The target is a DUF559 domain-containing protein from Alphaproteobacteria.

Target sequence: MTPPEVMLWVRLRKRVPGEPVFRRQHPVGPYILDFYCSAARLAVEVDGQGHGEAEQIRHDEIRDRWLASQGVTVHRMPASSILKDAAASADAILRLAADLAGGVR

Starting binder: GLEEEALREAEEAYRRDPNDSRARFIYWVLKNVKEGPEAMERLARAFLERRSDREIIELALELIRKEVEKALQ

Structure prediction before any mutation:
Amino acid sequence: MTPPEVMLWVRLRKRVPGEPVFRRQHPVGPYILDFYCSAARLAVEVDGQGHGEAEQIRHDEIRDRWLASQGVTVHRMPASSILKDAAASADAILRLAADLAGGVR
Amino acid sequence: GLEEEALREAEEAYRRDPNDSRARFIYWVLKNVKEGPEAMERLARAFLERRSDREIIELALELIRKEVEKALQ
């Protein structure tokens, strides 16, 4: 794991009653997701040094559309945002997951 | 057929190294995608002929795209 992934995971792996539970390296169909909350059907991906290469952008688009067809929301968080304030990043992710889980049947 | 043989080979590759994301990806597509029989045959052939990773991945992505398109209809 990269430093921002470690900083995020240390906060997301906590088992706080009432808060969404995340798993690391979770498989969904053909893909393995960095962090996944099943109750919210939310995948969180740390977006590192990707420089917008056309092939990679197309691959990411296909993956995201497939995951969406399965009811999975993908949230990409810039590594720089996590390095700047990991606690705020984790809090935002937990709030998003709670909101999505509240609307998921 | 080519598809059954490719599926067996992909399953063996995945079983040999479960951390191999590429093997898992190809195995899943061969096993689960129902749309695109001509594209599926092309993927199976490319996999068995050990063509480049790039070509094999692109063929698999075409099948996933077709599955999504069918779901939208």

All structures and binding effects here are computed rather than measured, and the predictions may be mistaken.

Round 1 puts leucine in place of Arg24, in the binder's second helix. The arginine hydrogen-bonds to the backbone of target Gly29 and lies against target Ile32. Computed binding goes down sharply, and the starting design remains the current lead. The variant has no reliable placement on the target. Leucine is hydrophobic enough for Ile32, but its side chain cannot donate a hydrogen bond, which may explain the loss.

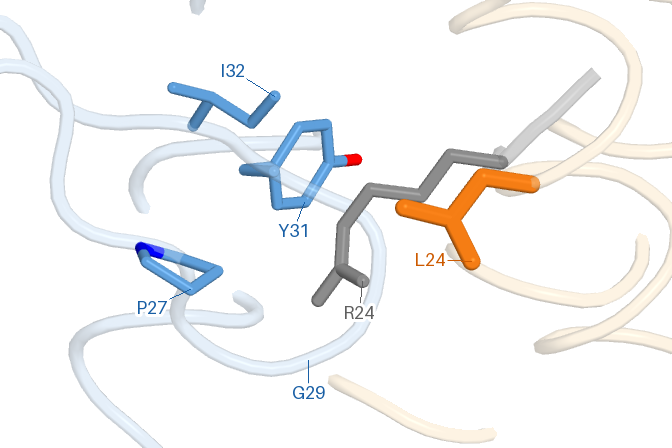
Leucine (orange) in place of binder Arg24 (gray), overlaid on the earlier pose, with target Pro27, Gly29, Tyr31 and Ile32 in blue. In every panel, a dashed line is a polar contact in that particular model; some don't hold up in repeat predictions, and the text doesn't count them.

Round 2 combines isoleucine in place of Arg24, the partner of target Gly29 and Ile32, with lysine in place of binder Arg65, a fourth-helix residue that grazes target Ile62. The pair ranks far worse and is dropped. Its bound position is uncertain. Isoleucine lacks a side-chain donor just as leucine does, though the lysine may share the blame.

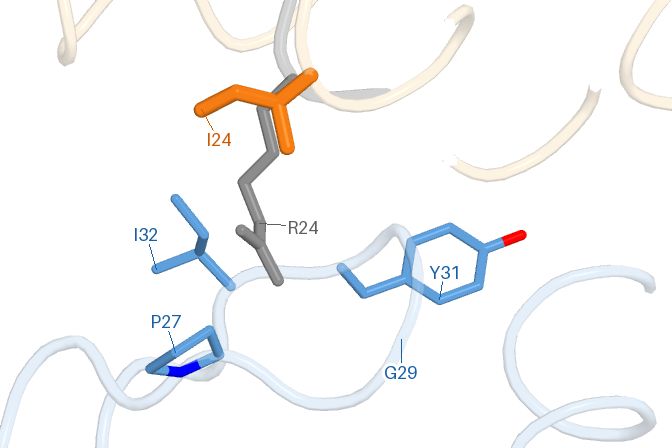
Isoleucine in place of binder Arg24, overlaid on the earlier pose beside target Pro27, Gly29, Tyr31 and Ile32.

Round 3 tries proline in place of Ser21 and tyrosine in place of Phe25, both in the second helix. The serine brushes target Ile32, while the phenylalanine rests on target Pro30 and Tyr31. The modelled interface deteriorates badly, and no dependable complex emerges. Proline could disturb the local backbone, or the tyrosine hydroxyl could fit poorly against the target.

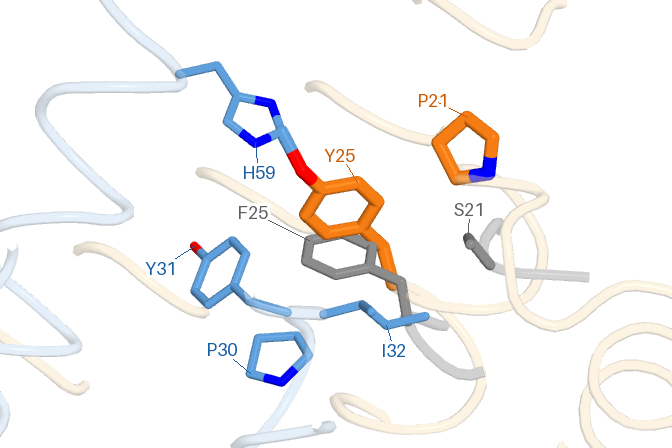
Proline and tyrosine in place of binder Ser21 and Phe25, with target Pro30, Tyr31, Ile32 and His59.

Round 4 brings phenylalanine in place of Leu43 and leucine in place of Ile57. Leu43, in the third helix, has no lasting target contact, and Ile57, in the fourth, only skims target His59. The modelled interaction gets much weaker, leaving the binder's placement unresolved. The old contacts do not explain this; disturbed packing within the binder is one possibility.

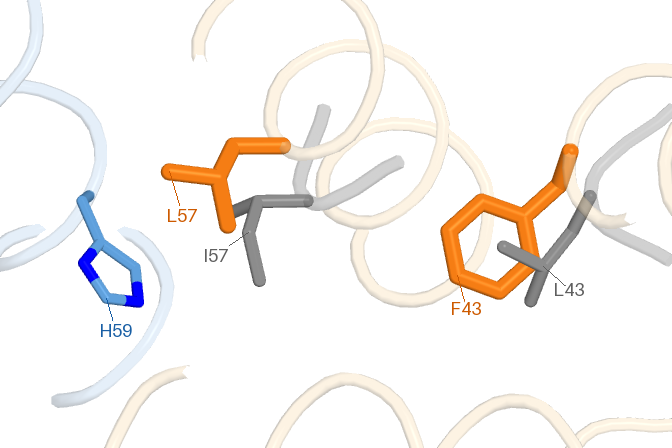
Phenylalanine and leucine in place of binder Leu43 and Ile57, with target His59.

Round 5 sets glutamate in place of Leu61, which sits against target His59 and Ile62 from the fourth helix. The replacement ranks far worse, with no trustworthy bound arrangement. A carboxylate probably pays too much to shed water where leucine supplies nonpolar packing.

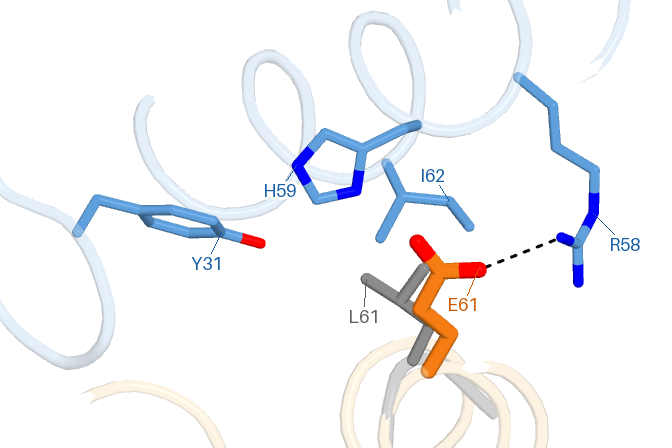
Glutamate in place of binder Leu61, near target Tyr31, Arg58, His59 and Ile62.

Round 6 has threonine in place of Arg24 and tyrosine in place of binder Arg65. The former arginine engages target Gly29 and Ile32, and the latter just reaches target Ile62. Computed binding goes down steeply, and the complex cannot be placed with confidence. Threonine may be too short to reach the Gly29 backbone, but its effect cannot be separated from the tyrosine's.

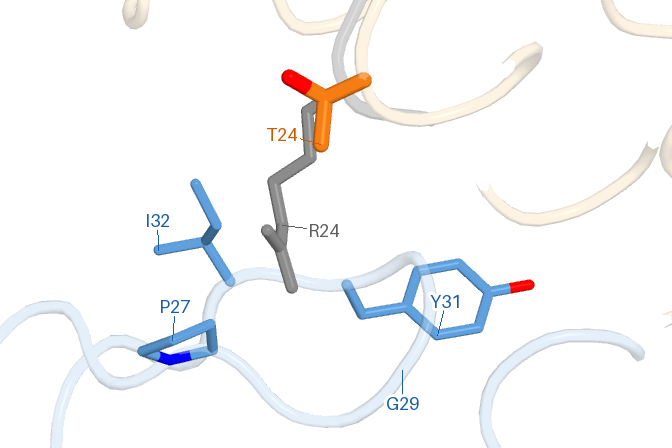
Threonine in place of binder Arg24, overlaid on the earlier pose with target Pro27, Gly29, Tyr31 and Ile32.

Round 7 puts isoleucine in place of Arg54 and valine in place of Ile64, both in the fourth helix. Arg54 forms a salt bridge with target Glu55, and Ile64 nestles among target Pro30, Ile62 and Trp66. This variant ranks far worse and has no well-defined docking. Removing a charge pair, shrinking a hydrophobic contact, or both could be responsible.

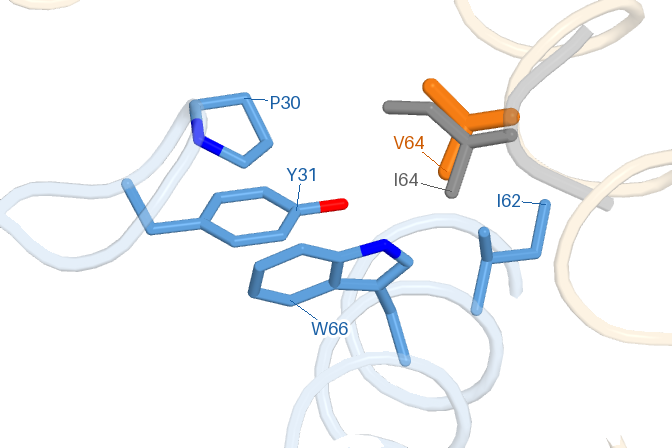
Valine in place of binder Ile64, with target Pro30, Tyr31, Ile62 and Trp66.

Round 8 tests glycine in place of Phe25, whose ring covers target Pro30 and Tyr31. The modelled interaction gets far weaker, so the starting design is still the current lead. No convincing bound structure results. Glycine removes the packing side chain and tends to loosen helices, and both effects plausibly matter.

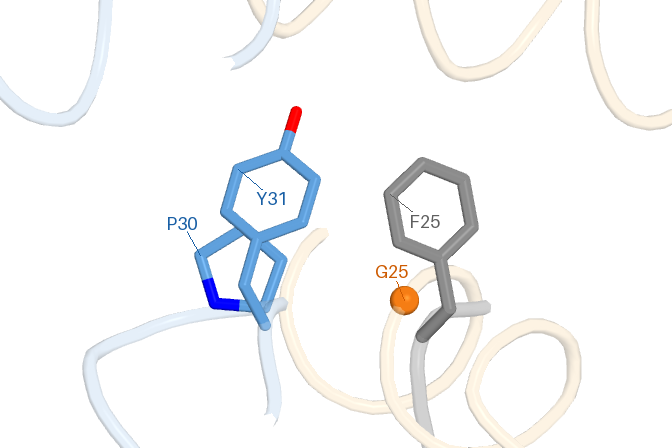
Glycine in place of binder Phe25, opposite target Pro30 and Tyr31.

Round 9 introduces glutamate in place of binder Arg65, which makes only glancing contact with target Ile62. Computed binding goes up, and the variant becomes the current lead. Binder Glu65 forms salt bridges with the target's Arg58 and Arg65 and leans on its Ile62. The likely reason is charge complementarity: an acid now faces a basic patch that would tend to repel arginine.

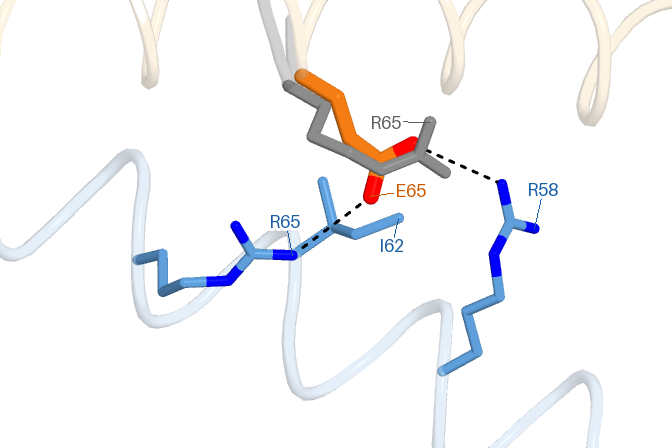
Glutamate in place of binder Arg65, with target Arg58, Ile62 and Arg65.

Round 10 tries aspartate in place of that Glu65, which bridges target Arg58 and Arg65 while touching target Ile62. The design ranks worse, so glutamate stays. Aspartate keeps the salt bridge to target Arg65 but loses the other contacts. With the same charge and one less methylene, it probably lacks the reach.

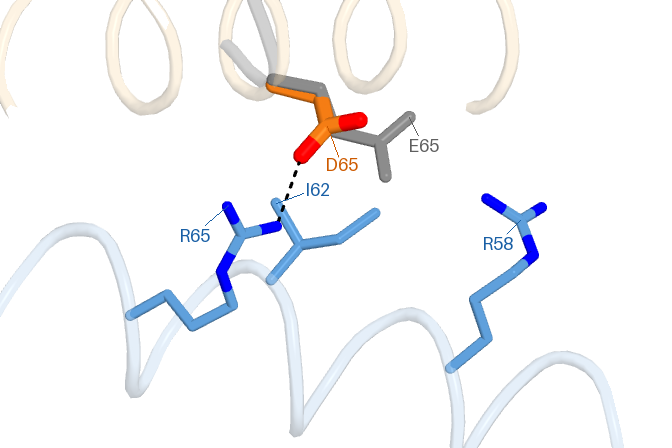
Aspartate in place of binder Glu65, with target Arg58, Ile62 and Arg65.

Round 11 puts methionine in place of Phe25. In the current lead, this residue lies on target Pro30 and Tyr31, and its backbone hydrogen-bonds to that of Pro30. The modelled interface improves greatly, and Met25 is carried forward alongside Glu65. Methionine retains the backbone bond and the Tyr31 contact, while its packing with Pro30 disappears, as does that of binder Ile64 with target Ile62. These losses do not explain the gain; a flexible hydrophobic chain may simply fit more comfortably than a rigid ring.

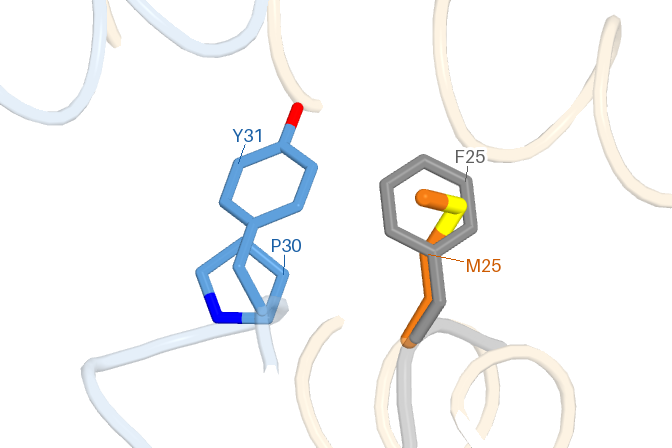
Methionine in place of binder Phe25, beside target Pro30 and Tyr31.

Round 12 pairs glutamate in place of Arg24 with aspartate in place of Glu65. Arg24 now touches target Pro27 and Ile32 and bonds to the Gly29 backbone, while Glu65 meets target Ile62 and pairs with target Arg65. Computed binding goes down heavily, and neither replacement is kept. The binder has no settled position. Glutamate cannot stand in for arginine as a donor, which probably compounds the cost of aspartate seen in round 10.

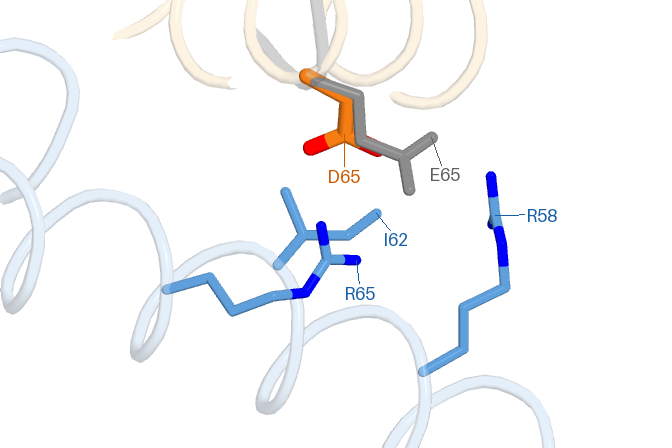
Aspartate in place of binder Glu65, overlaid on the earlier pose with target Arg58, Ile62 and Arg65.

Round 13 sets phenylalanine in place of Ile64, which now contacts target Pro30 and Trp66. It ranks far worse than the current lead. The ring keeps those partners and adds target Tyr31 and Ile62; binder Met25 gains packing with target Pro30, and binder Leu72 with target Arg65 and Ser69. However, Met25 loses its backbone hydrogen bond, binder Arg24 leaves target Pro27, and binder Leu61 leaves target Ile62. The bulkier ring seems to shift the interface, trading useful contacts for less valuable ones.

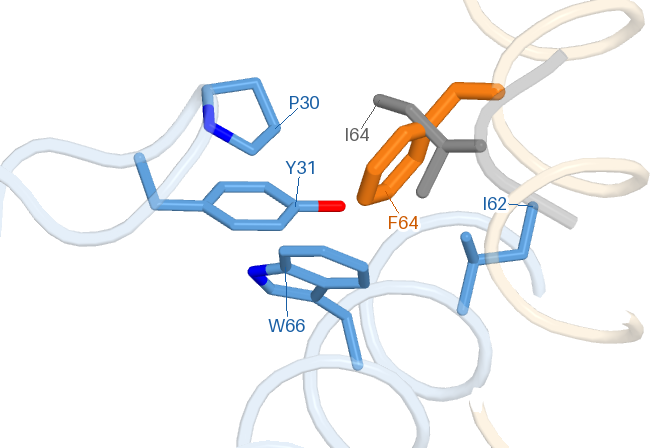
Phenylalanine in place of binder Ile64, among target Pro30, Tyr31, Ile62 and Trp66.

Round 14 uses glutamine in place of Glu58 and arginine in place of Leu61, both in the fourth helix. Glu58 forms a salt bridge with target Arg58 and hydrogen-bonds to target His59, though it lies near the like-charged target Glu55. Leu61 covers target His59 and Ile62. The modelled interface deteriorates severely, and the pair is set aside. Gln58 merely grazes His59, while Arg61 lies against and hydrogen-bonds to His59 but gives up Ile62. Lost packing, the missing salt bridge and extra positive charge near target Arg58 may all contribute.

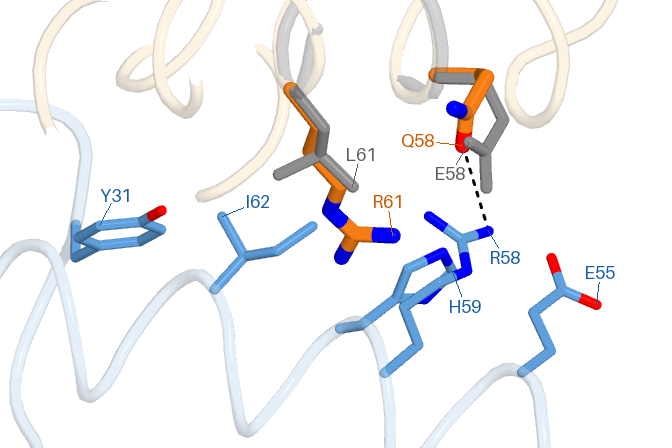
Glutamine and arginine in place of binder Glu58 and Leu61, with target Tyr31, Glu55, Arg58, His59 and Ile62.

Round 15 tests asparagine in place of Arg54, the salt-bridge partner of target Glu55. Computed binding is essentially unchanged, and the current lead keeps its arginine. Asn54 makes no persistent target contact, while binder Met25 picks up packing with target Pro30. The bridge appears dispensable here, suggesting that its loss alone may not account for round 7, although that round had a different background.

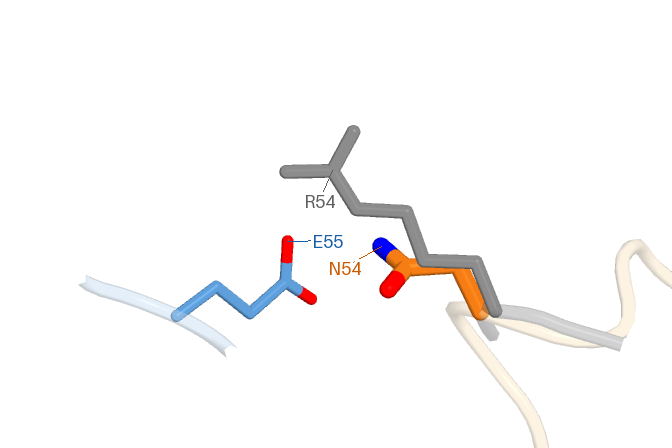
Asparagine in place of binder Arg54, with target Glu55.

Round 16 combines alanine in place of Val33, a loop residue without stable target contact, and threonine in place of Val68, which meets target Arg65 and Trp66 from the fourth helix. The modelled interaction gets stronger, and both replacements enter the current lead. Thr68 keeps the same partners, Ala33 still has no steady partner, and binder Leu72 now reaches target Ser69. Threonine, similar to valine in shape but more polar, may suit a spot beside arginine, or the loop change may help the helices settle. Neither can be credited alone.

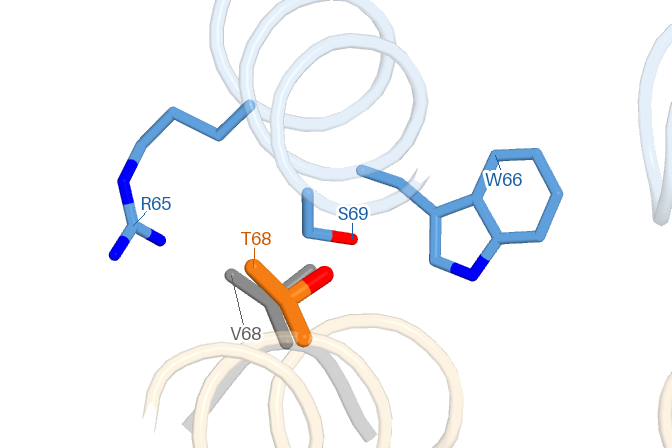
Threonine in place of binder Val68, with target Arg65, Trp66 and Ser69.

The round 16 design is the best overall. It carries Met25, Ala33, Glu65 and Thr68, ranks far better than the start, and has a confidently predicted interface.

Final binder: GLEEEALREAEEAYRRDPNDSRARMIYWVLKNAKEGPEAMERLARAFLERRSDREIIELALELIEKETEKALQ

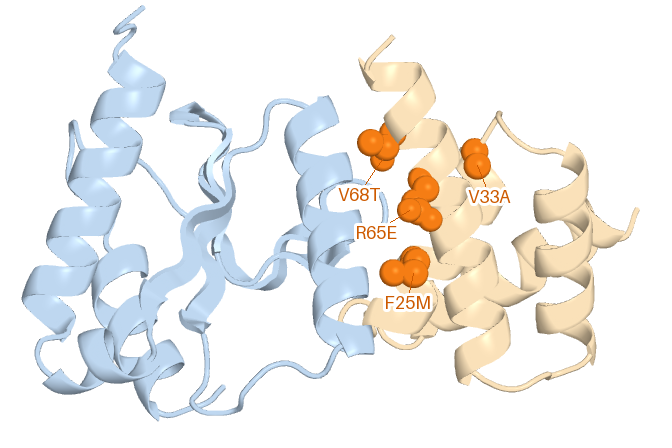
The final complex, with the target pale blue, the binder pale orange and the side chains that differ from the start as orange spheres.

The predictions favor a binder that holds the target's Pro27 to Ile32 stretch with its second helix. That means arginine at 24 to bond with the target's Gly29 backbone, flexible hydrophobic methionine at 25 against target Tyr31, and Trp28, never varied, over target Gly29, Pro30 and Trp66. Along the fourth helix, they favor medium-sized aliphatic residues at 61 and 64, threonine at 68 (tested only with Ala33), and Leu72 beside target Ser69. Glutamates at 58 and 65 suit the target's arginines, although Glu58 is never varied alone and Glu65 retains only its Ile62 packing in the final model. The salt bridge from position 54 looks optional. The predictions disfavor giving up Arg24, glycine at 25, charge at 61, a bulky phenylalanine at 64 and a shortened acid at 65.